Side-chain swaps in a minibinder against an AcrR family regulator

The target was a DNA-binding transcriptional regulator of the AcrR family, from Actinomycetes.

Target sequence: MDRNRRILDAAAELFYEKGFHGTSVDELGTRAGVSGPAVYRHFAGKDEILAALFDEAMDILLAAVEPIHDGAGDDLERLIRHHVEFAIGNRHLVNVSQREDRSLVQPFKRRVDRRRKKYVEGWEAAVGRYLPDATSTQVSVVTQTCLGMIFSISYWPTSATKSSTLTDSVVAIALGGVDAAGR

Starting minibinder sequence: GLESFLALLSAHFSGDPDLRRKAAESDDDAFFAFFRRAQFVRRLAAMDGTEDEFPWDDPDAHYEAFARIFPDSSMSREEFVRRFREREREE

All structures and binding outcomes described here were predicted computationally, not measured.

The first trial, Met47Trp in binder helix 3, gave what is expected to be a weaker binder. The methionine had rested against target Pro107, Phe108 and Arg111, whereas the tryptophan variant could not be placed reliably on the target. A bulky, rigid ring may fit this patch less well than a flexible chain. The starting design remained the current lead.

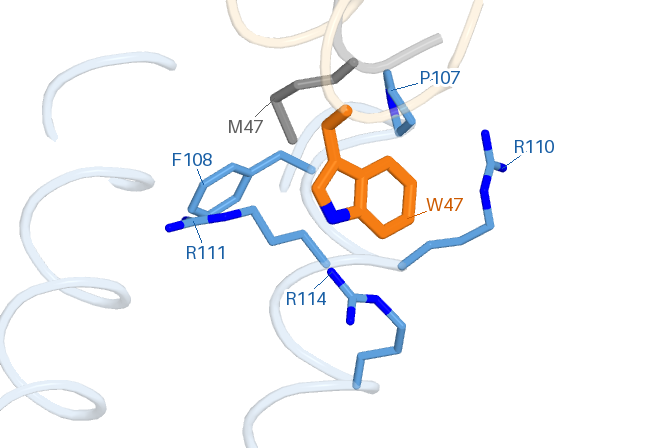
Met47Trp, with the old side chain in gray, the new one in orange, and target Pro107, Phe108, Arg110, Arg111 and Arg114 in blue. The close-ups each come from a single predicted structure, whose polar contacts are dashed; only those that persist from model to model count as bonds in the text.

With Phe32Trp, also in helix 3, the design is expected to be a stronger binder. Both rings lay against target Arg41, but the broader indole plausibly offered arginine a better surface. Binder Asp28 also gained a salt bridge to that arginine and binder Arg36 reached target His42, while binder His12 lost its packing against target Tyr40. This variant became the current lead.

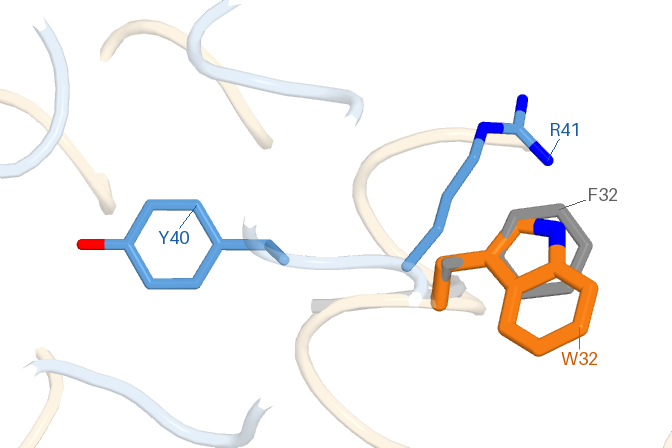
Phe32Trp beside target Tyr40 and Arg41.

Ala33Ile, at the next position, left predicted binding about the same. The alanine had made no consistent contact, and the isoleucine reached target Tyr40. The added hydrophobic contact brought no evident benefit, and the swap was not kept.

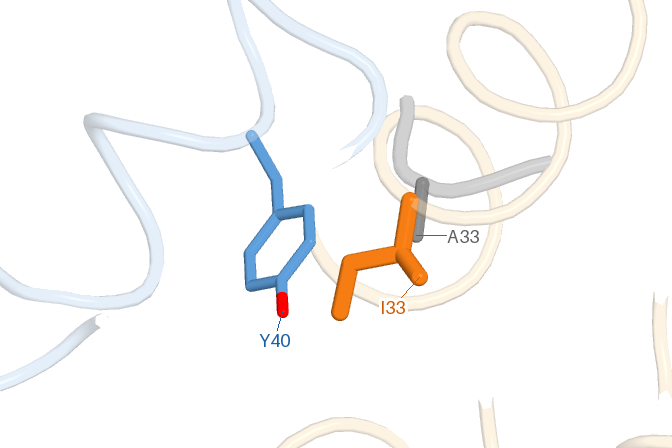
Ala33Ile with target Tyr40.

The fourth trial, Trp32Tyr, is expected to yield a much weaker binder than the current lead. Tryptophan had covered target Arg41, and with tyrosine no dependable binding arrangement emerged. The contacts did not explain so large a loss from exchanging one aromatic ring for another.

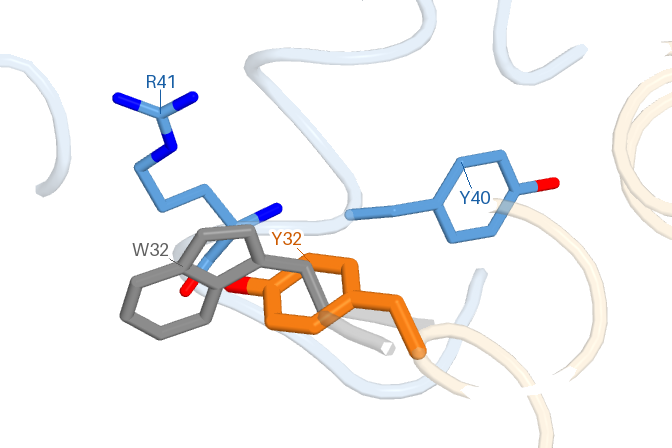
Trp32Tyr near target Tyr40 and Arg41.

Phe40Leu, in helix 3, is also expected to make a much weaker binder. The phenylalanine had sat among target Ala44, Asp47, Glu48 and Val105, spanning two stretches of the target chain. With leucine the modelled complex became uncertain, suggesting that hydrophobicity without the ring's size and flat shape was insufficient.

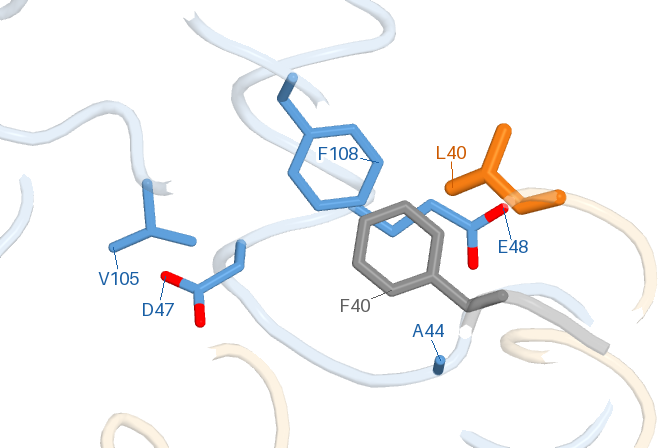
Phe40Leu among target Ala44, Asp47, Glu48, Val105 and Phe108.

Reversing a helix 3 charge with Asp48Arg produced a design expected to be a far weaker binder. The aspartate had touched target Pro107 and formed a salt bridge with target Arg110. The variant had no well-defined position on the target, possibly because an attractive pair had become two repelling positive charges.

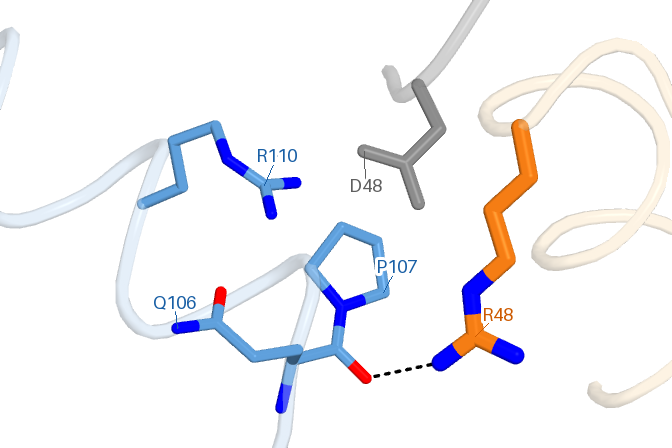
Asp48Arg with target Gln106, Pro107 and Arg110.

The seventh trial introduced Arg36His in helix 3, and a much weaker binder is expected. The arginine had hydrogen-bonded to the backbone of target Arg41 and lain along target Arg41, His42 and Phe43. Histidine, shorter and mostly uncharged, probably could not take over that role, and no trustworthy complex was obtained.

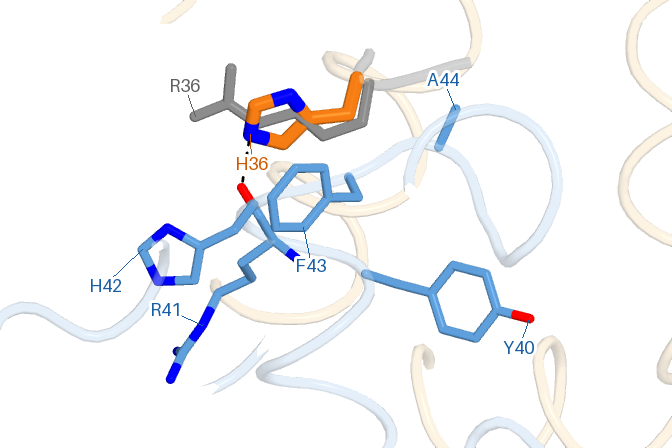
Arg36His beside target Tyr40, Arg41, His42, Phe43 and Ala44.

Arg36Leu is likewise expected to give a much weaker binder. Leucine's side chain could supply neither arginine's charge nor its hydrogen bond to the target backbone, and the binder's placement was again uncertain. The current lead still carried only Phe32Trp.

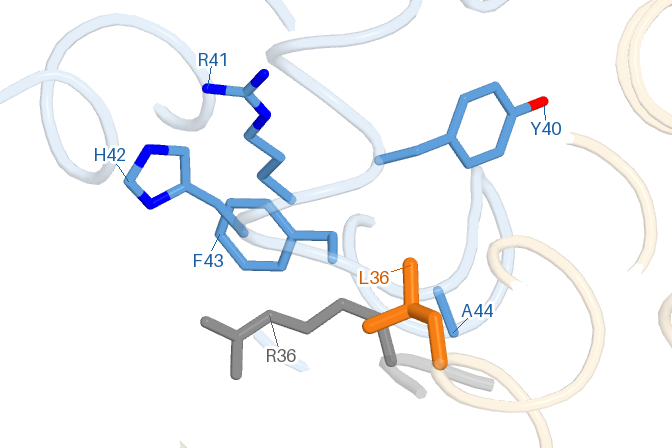
Arg36Leu with target residues Tyr40 through Ala44.

The ninth trial, Lys22Tyr in helix 2, is expected to yield a much stronger binder. The lysine had formed a salt bridge with target Asp26. Tyrosine hydrogen-bonded to the same aspartate and laid its ring against target Gly36, Pro37 and Tyr40. Binder Arg21 took up a salt bridge to target Asp26, while binder Asp29 lost its own to target Arg41. The gain plausibly came from covering more surface while still giving the target's aspartate polar partners. Phe32Trp/Lys22Tyr became the current lead.

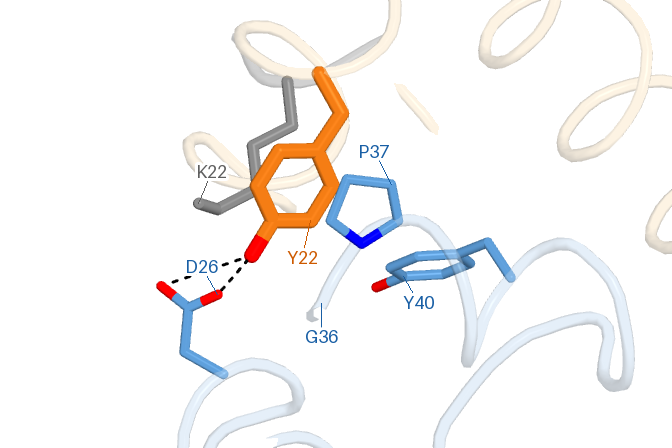
Lys22Tyr among target Asp26, Gly36, Pro37 and Tyr40.

Phe13Val, in helix 1, is expected to give a binder of similar strength. Neither side chain engaged the target consistently. Elsewhere, binder Asp18 gained hydrogen bonds to the backbone of target Val25 and Asp26, and binder Ala33 met target Tyr40, without apparent advantage. The swap was not carried forward.

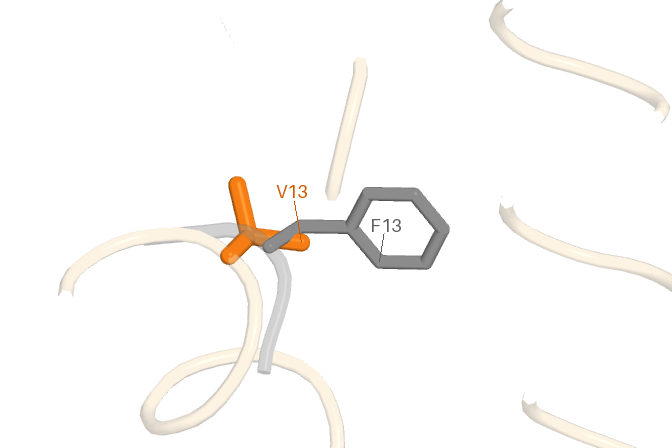
Phe13Val, with no target residue near enough to be drawn.

With Met47Phe, the design is expected to be a weaker binder than the current lead. Phenylalanine touched target Pro107, Phe108 and Arg111, just as methionine had, so the contacts alone did not account for the decline. Together with the tryptophan result, it suggested that a pliable side chain fitted this surface better than an aromatic one.

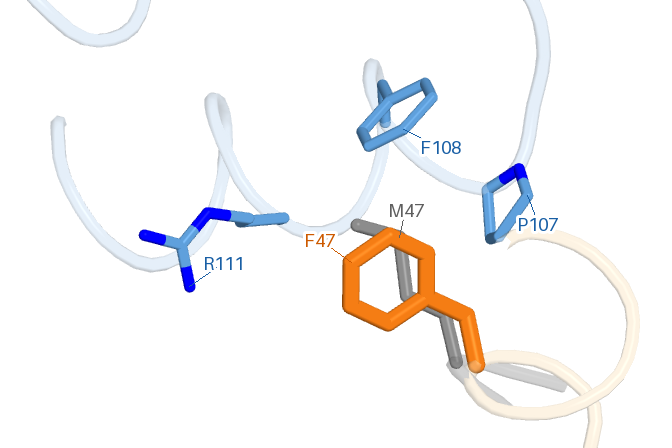
Met47Phe against target Pro107, Phe108 and Arg111.

The twelfth trial, Leu19Ala in helix 2, made little difference to predicted binding. Alanine retained the leucine's contact with target Tyr40. Binder Ala33 also reached that tyrosine, and binder Asp18 gained packing and a hydrogen bond to the backbone at target Val25. Leucine's full bulk appeared dispensable, but the current lead was unchanged.

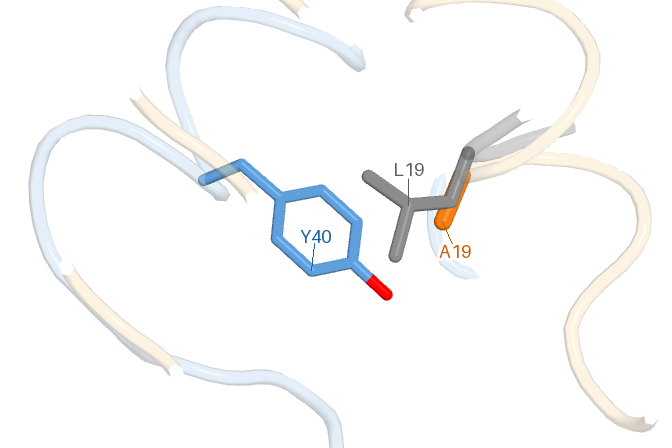
Leu19Ala beside target Tyr40.

The Phe40Lys variant is expected to be a far weaker binder. Although target Asp47 and Glu48 had bordered the phenylalanine and might have paired with a lysine, the prediction did not settle on a reliable complex. As with leucine, the likely cost was the loss of a ring that also covered target Ala44 and Val105.

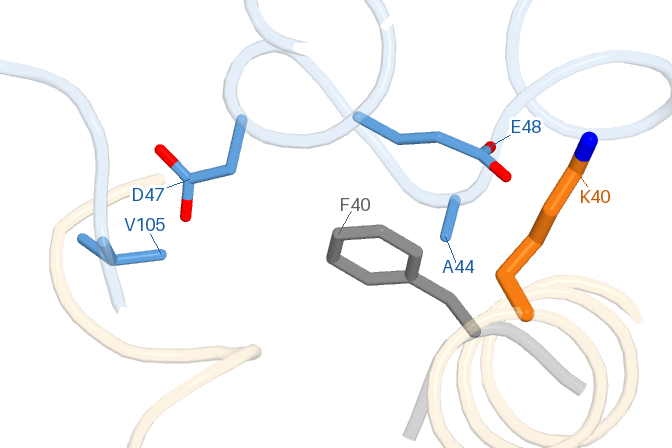
Phe40Lys among target Ala44, Asp47, Glu48 and Val105.

For Arg36Gln, the expectation is a much weaker binder. Glutamine preserved the hydrogen bond to the backbone of target Arg41 and the packing along target Arg41, His42 and Phe43. It lacked the contact with target Ala44 that arginine made in the current lead, while binder Asp29 regained its salt bridge to target Arg41. With so much retained, the drop suggested that arginine's length or charge mattered beyond the hydrogen bond.

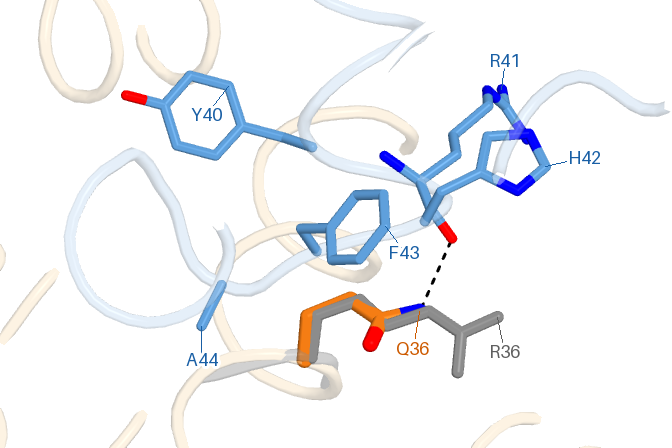
Arg36Gln alongside target residues Tyr40 through Ala44.

Leu19Val is expected to bind about as well as the current lead. Valine, like leucine, rested on target Tyr40, consistent with a tolerance for smaller nonpolar groups. Binder Asp18 packed against target Val25 and hydrogen-bonded to its backbone, and binder Asp29 paired with target Arg41. The swap was not adopted.

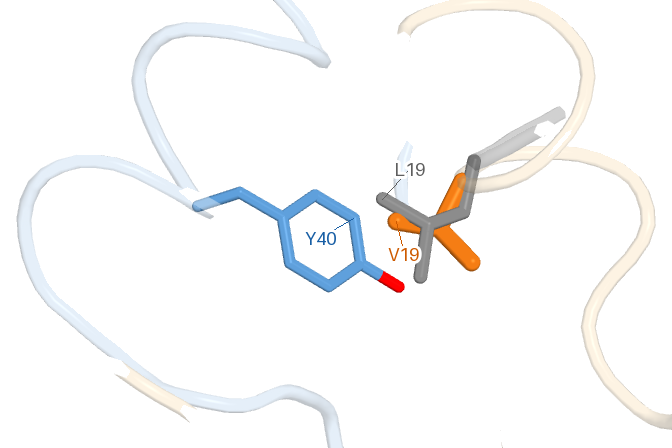
Leu19Val with target Tyr40.

The sixteenth trial, Arg36Ile, gave what is expected to be a much weaker binder. Isoleucine touched target Arg41 and Ala44 but lacked arginine's backbone hydrogen bond and its contacts with target His42 and Phe43. The surrounding interface shifted too: among other changes, binder His12 lost its hydrogen bond to the backbone of target Ala44, and binder Arg37 gained one there while losing its salt bridge to target Asp47. This again pointed to a need for arginine's long, charged side chain.

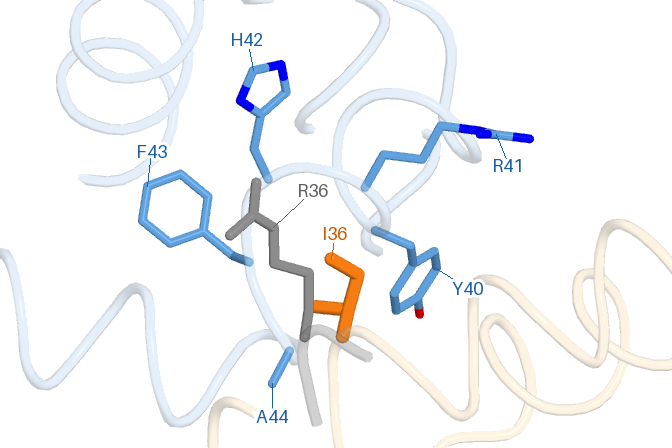
Arg36Ile near target residues Tyr40 through Ala44.

Leu19Asn is expected to produce a much weaker binder. Leucine's packing against target Tyr40 gave way to a hydrogen bond from the binder's backbone, and binder Asp16 lost its own hydrogen bond to that tyrosine. Seemingly helpful changes, including a salt bridge from binder Asp29 to target Arg41 and the separation of binder Asp18 from the like-charged target Asp26, did not compensate. Since alanine and valine had been tolerated, polarity was a likelier cause than size.

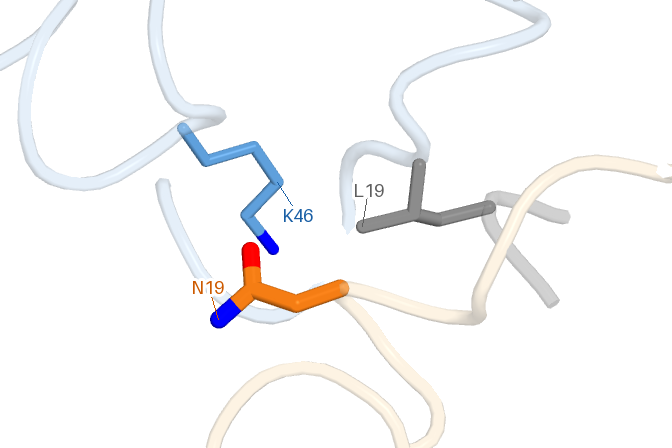
Leu19Asn with target Lys46, the old binder superimposed on the new pose.

The eighteenth trial applied Trp32Tyr to the current lead, and the result is expected to be a comparable binder. Tyrosine lay against target Arg41 as tryptophan had. The same swap had been very damaging in the fourth trial, before Lys22Tyr was present, so the added support from helix 2 may have made binder position 32 more forgiving. Tryptophan was retained.

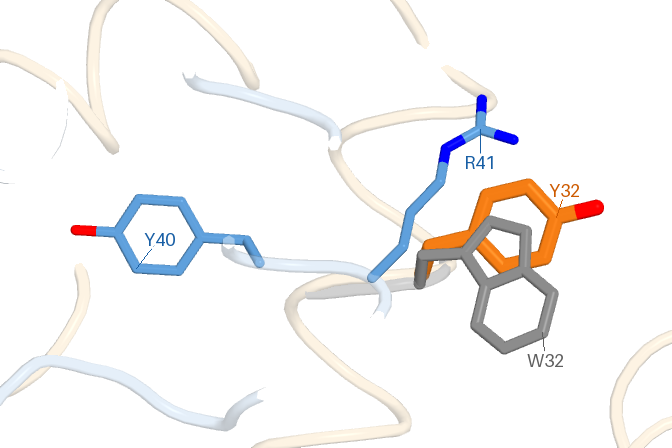
Trp32Tyr beside target Tyr40 and Arg41.

The best design overall was Phe32Trp/Lys22Tyr, which had a confidently modelled interface and is expected to be a much stronger binder than the starting design.

Final sequence: GLESFLALLSAHFSGDPDLRRYAAESDDDAFWAFFRRAQFVRRLAAMDGTEDEFPWDDPDAHYEAFARIFPDSSMSREEFVRRFREREREE

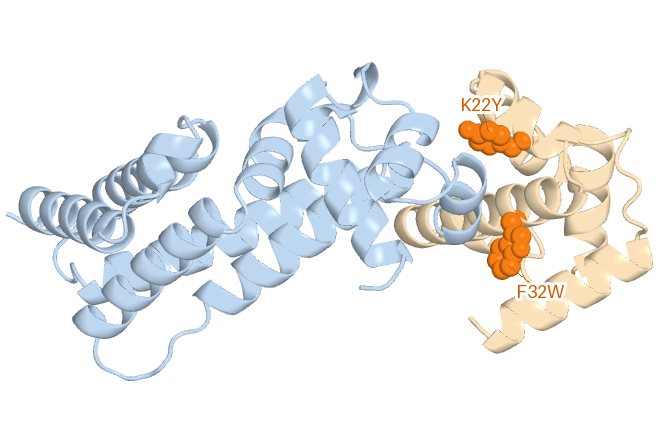
The whole final complex, with the target in pale blue, the binder in pale orange, and binder Tyr22 and Trp32 as orange spheres.

Taken together, the predictions favored an interface carried by binder helix 3 and reinforced by helix 2. In helix 2, they favored tyrosine at position 22, hydrogen-bonding to target Asp26 while covering target Gly36, Pro37 and Tyr40, and a nonpolar side chain at position 19, where leucine, valine and alanine served about equally. In helix 3, they favored tryptophan at position 32 against target Arg41, with tyrosine matching it only once binder Tyr22 was present. They also favored keeping binder Arg36 along target Arg41 to Ala44, binder Phe40 between target Ala44 and Val105, the flexible binder Met47 on target Pro107 and Phe108, and the acidic binder Asp48 opposite target Arg110.

On the binder, the predictions argued against shorter replacements for Arg36, leucine or lysine in place of Phe40, aromatic rings at position 47, a positive charge at position 48 and a polar amide at position 19. Extra contacts alone, such as those that followed swaps at binder positions 13 and 33, brought no predicted gain.